# Shaping a minibinder for an acyl-homoserine-lactone synthase

A binder that lies across both helices and strands has to fit side chains between the former, meet the backbone of the latter, and repay the cost of displacing water from each. This was the problem posed by the acyl-homoserine-lactone synthase of the Enterobacter cloacae complex. All structures and binding effects described here are computed estimates that only experiments could confirm.

Target sequence: MREILISESAWEEMTCLFAPFLDKEIRDSASLHGVPASKTLFLAMNIYCMKNKYHGMYAVASRGMYAIFRHANWKVEVIQRGVSEKGEVIYYIYMPASTSIIEDIISKDKSSHWLREMLEHLRHL

Starting binder, 64 residues: MPPRNKPQLFIAPGATRSEMVAAYRIMLRAQGRPDEDEDPEEAIRRQKEGFQDFLDEFAAALRQ

Backbone model:
Amino acid sequence: MREILISESAWEEMTCLFAPFLDKEIRDSASLHGVPASKTLFLAMNIYCMKNKYHGMYAVASRGMYAIFRHANWKVEVIQRGVSEKGEVIYYIYMPASTSIIEDIISKDKSSHWLREMLEHLRHL
Amino acid sequence: MPPRNKPQLFIAPGATRSEMVAAYRIMLRAQGRPDEDEDPEEAIRRQKEGFQDFLDEFAAALRQ
């Protein structure tokens, strides 16, 4: 059985790398509606890709960040594994983006009604 | 493997500068573009700026 553990360092990586993107207003809005800030960000990443006609994104992720994507049911693909300068495992991944991927991510969330309303509100961006 | 003929956003969470450059080269190889002459740091900066601009619009939309 796979252990799914979200470590403190994985949260620090997410907030540190995405600090300009995960500002207080985004976190407050997500918290107000009982939605993880990470899912709000993942929805934004998908909409951004679709707006710009990208079919997905490539990323370098720590083990913890990779676990967060998998926990959110984002069907990412591992291209290659490596080792960071600190000796930690890192993943070079491809993260597909589409309405189907958005549906996979929000269908497992108990706040899916609000996420769907937010998606509809933002489809004009 | 996903299609590689379309532009894609690159995100390198938690990586050092040299790891980000190495990751960019891995991405180009995976896309069949190993000989691209673009400065990796400039390419990554441009992608981050574009995503940040979108996130500003996204945050403003959430307030409505």

The binder had an N-terminal loop followed by two helices. Each variant was made from the best design so far and compared with it.

## The second helix and the N-terminal loop

A59I, in the binder's second helix, was predicted to leave binding about the same. Alanine had rested against target I26, whereas the larger isoleucine met target E25. The added bulk exchanged a hydrophobic neighbor for a charged one, and the edit was not kept.

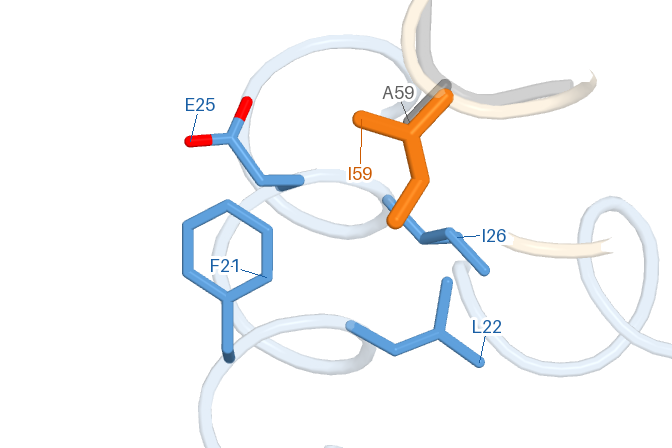
Binder edit A59I near target E25 and I26, with the old side chain gray, the new one orange and target residues blue. In every panel, a dashed line is a polar contact in that particular model; the text follows the consensus of the predictions, so the two can differ.

Pairing F10L in the loop with Q52F in the second helix also made little difference to predicted binding. Binder F10 had packed against target V60; leucine lay against target M57 and formed backbone hydrogen bonds with Y58 and V60. Binder residue 52 went from grazing target P20 and F21 to packing against L17. The pose shifted and binder R63 lost its salt bridge to target E25, so gains and losses may have cancelled. Neither edit was retained.

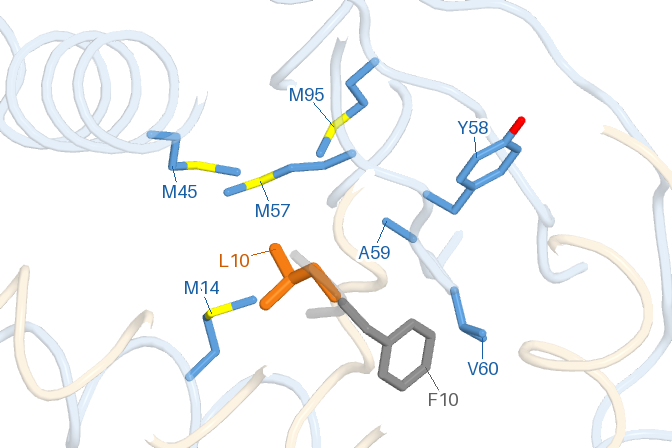
Binder edit F10L beside target M57, Y58 and V60.

## The ends of the chain

With P2F and R4Q, near the N-terminus, the binder was predicted to bind about as tightly as before. Neither side chain at position 2 found a lasting partner, and position 4 traded a glancing contact with target H55 for one with K53. The starting design remained the best design so far.

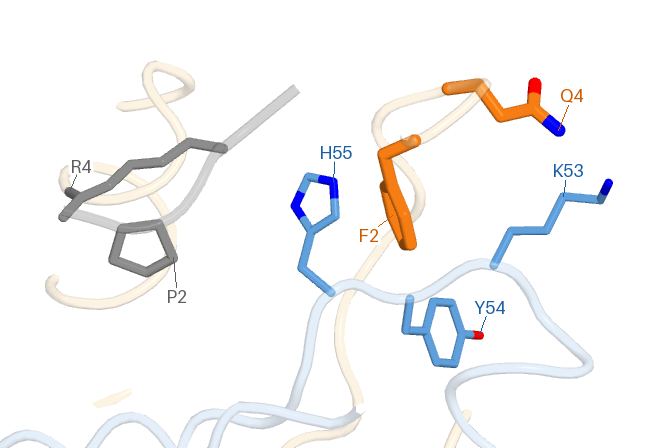
Binder edits P2F and R4Q near target K53, Y54 and H55, with the old binder laid onto the new pose.

R4V and Q64F, at opposite ends of the binder, brought no clear change in predicted binding. Valine lost arginine's faint contact with target H55, while phenylalanine settled against target H121, which glutamine had only brushed. Binder residues 1 to 3 also reached target E77, Y58 and Y94. Contacts from mobile chain ends may be worth little, and both edits were dropped.

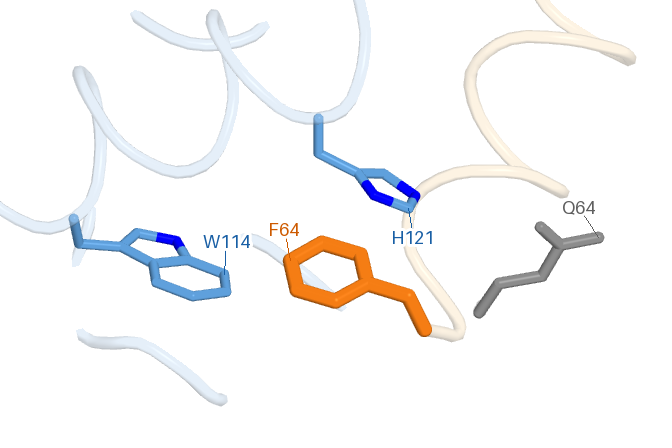
Binder edit Q64F beside target W114 and H121.

Predicted binding was similarly indifferent to P2Q with P3G. Replacing prolines should loosen the backbone, but neither position held onto the target before or afterward. The starting design stayed in place.

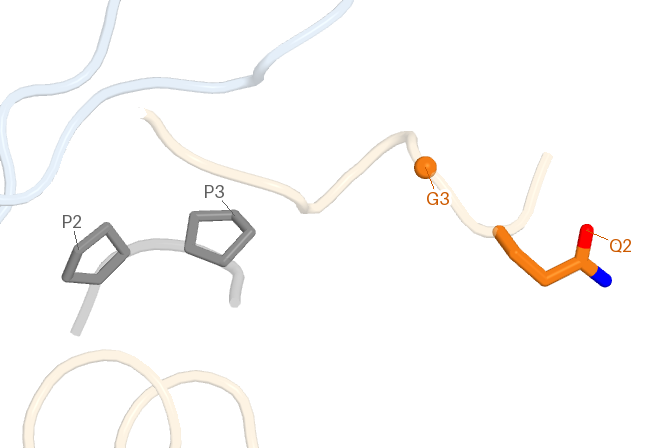
Binder edits P2Q and P3G, with the old binder laid onto the new pose and no target residue close enough to draw.

## Around target Y48 and Y54

The G50F variant, altered in the second helix, was predicted to bind more weakly and was discarded. Glycine had just touched target Y48, and with phenylalanine the complex could not be modelled reliably. There may have been too little room for a ring.

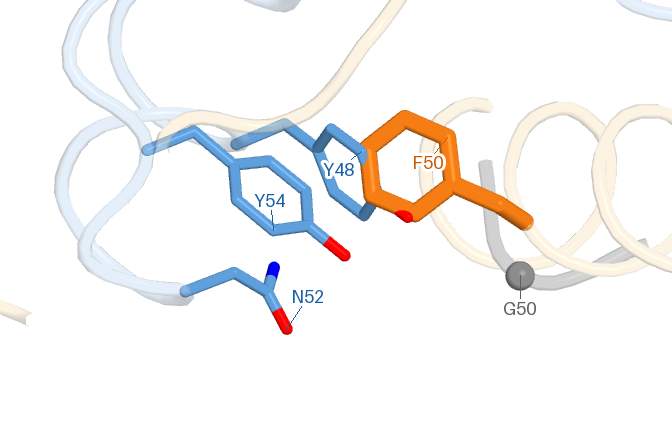
Binder edit G50F near target Y48, N52 and Y54, with the variant laid onto the earlier design's pose.

N5E and P7S, both in the loop, gave a variant predicted to bind more tightly. Position 5 had no steady partner in either form. Binder P7 had packed against target Y54, whereas serine lay against Y58, and binder K6 gained a backbone hydrogen bond with target H55. Removing proline's rigid ring may have helped the loop align with the target strand, although the edits were not tested separately. This became the best design so far.

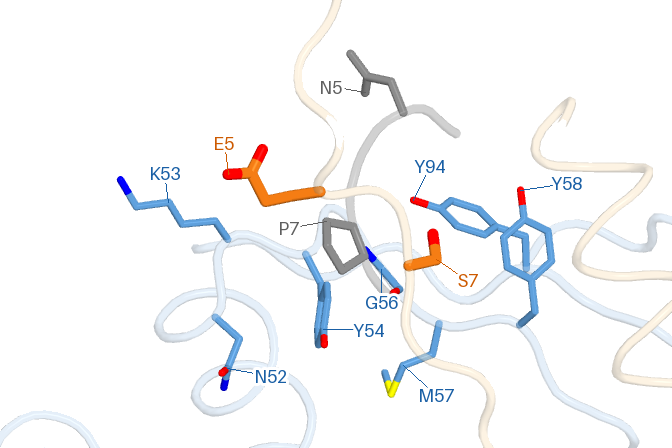
Binder edits P7S and N5E near target Y54, G56 and Y58, with the old binder laid onto the new pose.

## The face of the second helix

F54V with A59G was predicted to bind far more weakly. Binder F54 had sat among target A44, I47, Y48, K51, L122 and L125, and binder A59 against target D23 and I26. The variant had no dependable pose and was rejected. Valine would fill less of that largely hydrophobic pocket and glycine tends to destabilize helices, so either edit could have contributed.

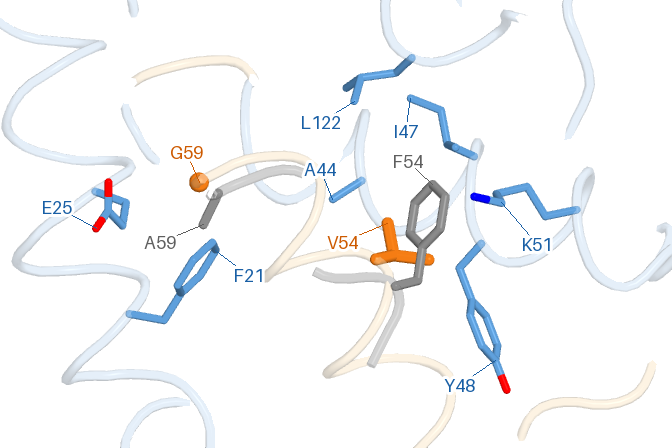
Binder edits F54V and A59G near target F21, E25, A44, I47 and Y48.

Much weaker binding was also predicted for L9F, in the loop, combined with F54E. Binder L9 had packed against target Y58, but the variant could not be placed confidently and was set aside. Glutamate in the F54 pocket would have to shed water among nonpolar side chains. Both variants that replaced this ring fared badly, which suggests that it mattered, though each carried a second edit.

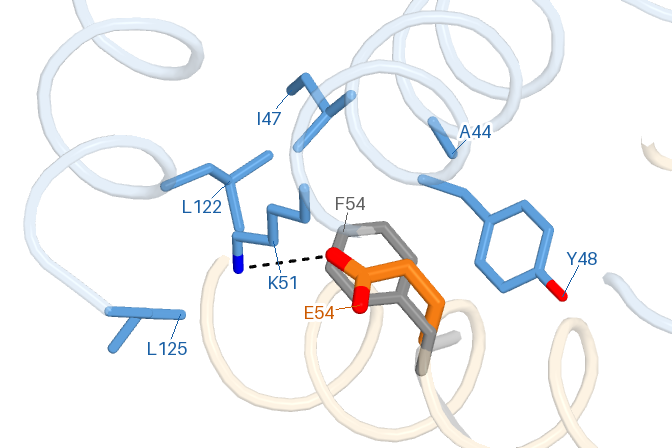
Binder edit F54E among target A44, I47, Y48, K51, L122 and L125.

The Q52D and E57Y variant was predicted to bind much more weakly and was not kept. Binder Q52 had only skimmed target P20 and F21, and binder E57 had only skimmed target L125. No trustworthy pose emerged. Aspartate favors helices less than glutamine does, but such light contacts did not explain so large a loss.

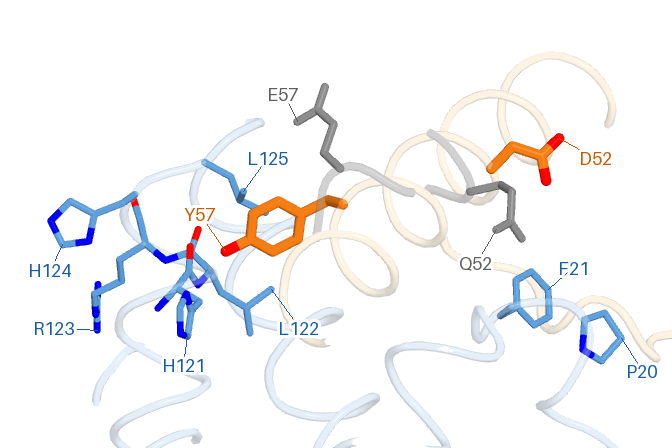
Binder edits E57Y and Q52D near target P20, F21 and L125, with the variant laid onto the earlier design's pose.

Combining L55Y with E57I likewise weakened predicted binding greatly. Binder L55 had packed against target F21 and L41, while E57 lay at the fringe near target L125. The new placement was uncertain, and the pair was discarded. Tyrosine's rigid ring and hydroxyl may have suited the nonpolar site poorly, but the loss of glutamate could also have played a part.

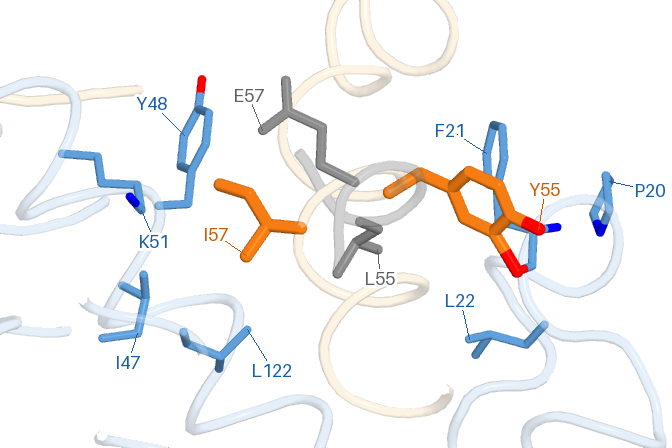
Binder edits L55Y and E57I near target F21, L22, K51 and L122.

L55F and F58L, which swapped a leucine and a phenylalanine along the helix, were predicted to bind more weakly. Binder F55 kept target F21 and L41 and added L22 and A44. However, the smaller binder L58 gave up target T40 and M118, keeping I26, L122 and L125, and binder F51 lost target L41 and M45. The ring at 55 may have gained ground at its neighbor's expense. The swap was not adopted.

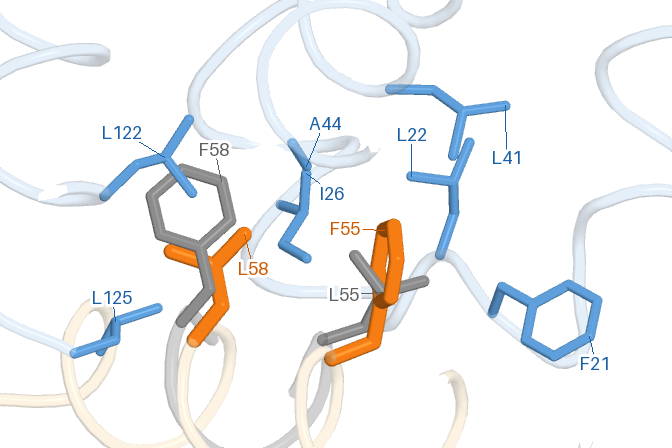
Binder edits F58L and L55F among target F21, I26, L41, A44 and L122.

## The strand edge and neighboring helices

The loop edit Q8F was predicted to make the binder bind more tightly. Like glutamine, phenylalanine packed against target Y48, Y54 and M57 and made backbone hydrogen bonds with G56 and Y58. Since the partners were unchanged, the benefit probably came from putting a nonpolar ring in place of a polar amide among tyrosines and methionine. The edit was carried forward.

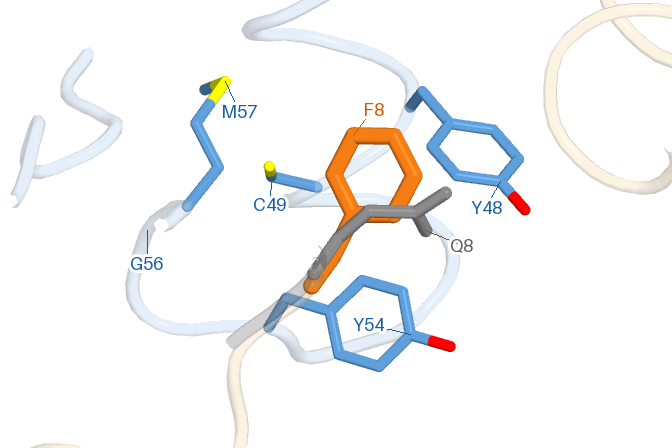
Binder edit Q8F beside target Y48, C49, Y54 and M57.

F51Q with A61S, in the second helix, was predicted to bind far more weakly. Binder F51 had packed against target L41, M45 and Y48, while binder A61 had grazed target H121 and L125. The variant took a different pose, with Q51 hydrogen-bonded to target S7 and against target A10, and the backbone of binder S61 bonded to target K51. Losing an aromatic anchor is the likelier cause, though it was not isolated. Both edits were rejected.

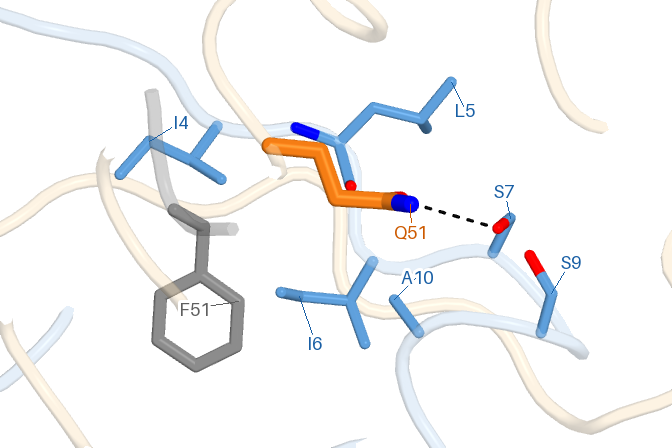
Binder edit F51Q near target S7 and A10, with the old binder laid onto the new pose.

On its own, Q52N led to weaker predicted binding and was dropped. Binder residue 52 merely exchanged a faint contact with target P20 for one with L17. Elsewhere, binder F10 lost target F21 and M57, and binder P13 lost target P20, despite new packing by binder I11 and L55. Asparagine, like aspartate, is a poorer helix former than glutamine or phenylalanine, so an indirect effect through the helix is plausible.

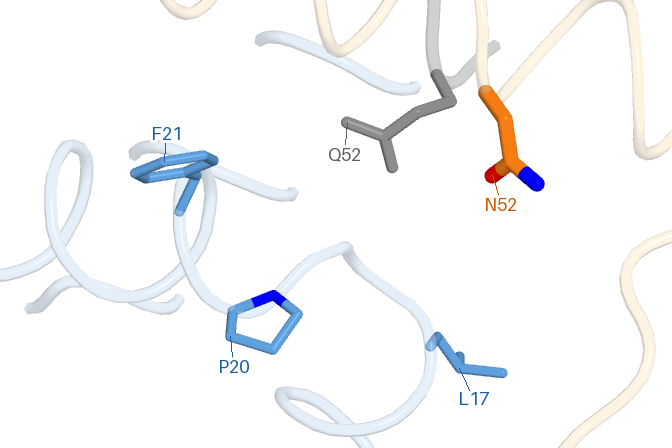
Binder edit Q52N near target L17, P20 and F21.

Tighter binding was predicted for Q47H together with L55M, both in the second helix. Binder Q47 had lacked a steady partner, and histidine lightly touched target Y54. Binder L55 had packed against target F21, whereas methionine reached L41 and A44. Binder K6 also gained a hydrogen bond to the backbone of target N52. Flexible methionine may have fitted where rings were awkward, but the credit belongs to the pair, which entered the best design so far.

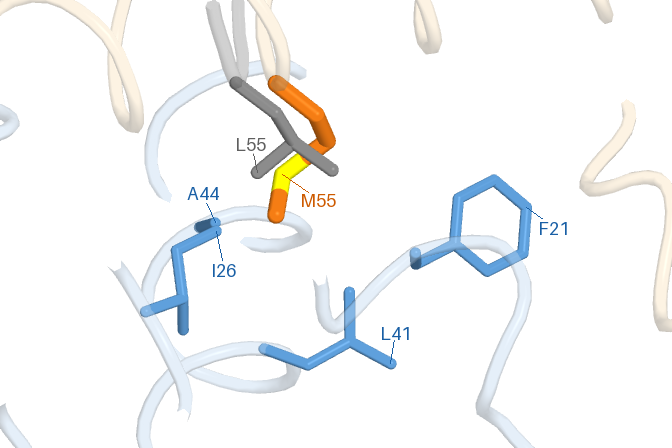
Binder edit L55M among target F21, I26, L41 and A44.

A12S, in the loop, left predicted binding essentially unchanged. Serine kept alanine's contact with target M65, packed against V60 and hydrogen-bonded to its backbone. That bond may only have repaid the cost of taking a hydroxyl out of water, and alanine was retained.

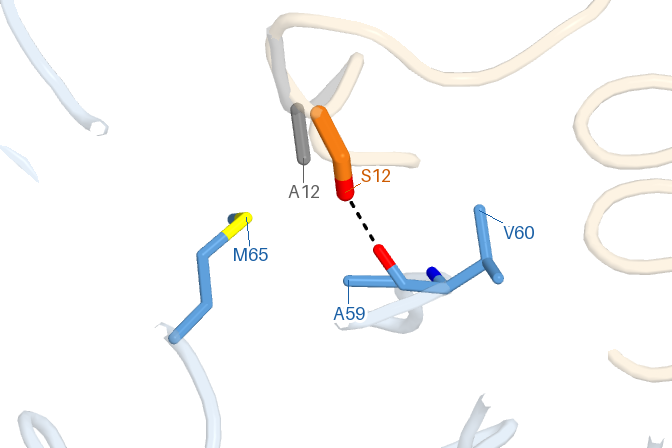
Binder edit A12S beside target A59, V60 and M65.

## What this target wants from a binder

The best design overall carried N5E, P7S, Q8F, Q47H and L55M. It had a confidently modelled interface and was predicted to bind far more tightly than the starting design.

Final binder: MPPREKSFLFIAPGATRSEMVAAYRIMLRAQGRPDEDEDPEEAIRRHKEGFQDFMDEFAAALRQ

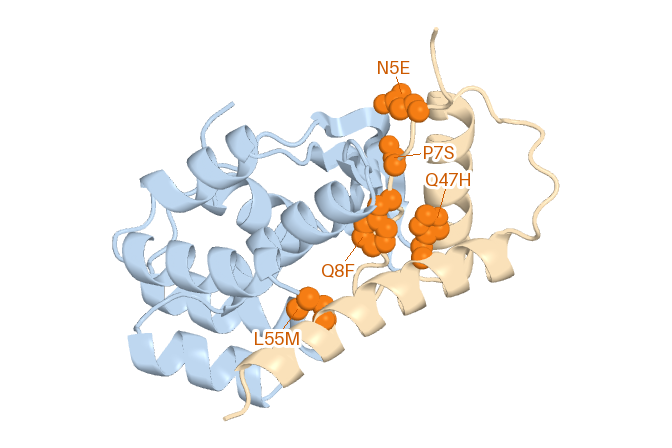
The whole final complex, with the target pale blue, the binder pale orange and side chains that differ from the start shown as orange spheres.

The predictions favor a loop that pairs its backbone with target H55, G56 and Y58 through binder positions 6, 8 and 10. An aromatic side chain suits position 8, against target Y48, C49, Y54 and M57, and this was the only gain traced to a single edit. Serine at 7 was favored in combination with glutamate at 5. The first helix, left unedited, offered mostly nonpolar side chains to target Y58, I79 and Y92.

On the second helix, the predictions favor keeping phenylalanine at binder positions 51, 54 and 58, covering the hydrophobic surface that includes target L41, M45, Y48, M118 and L122. Methionine suits position 55, at least alongside histidine at 47. They argue against bulk at 50, asparagine or aspartate at 52, and smaller or polar replacements for those phenylalanines. Rings at 55 and replacements of E57 also warrant caution, though most of these warnings rest on paired edits. Changes at the chain tips, and an extra hydrogen bond at position 12, offered no clear predicted benefit.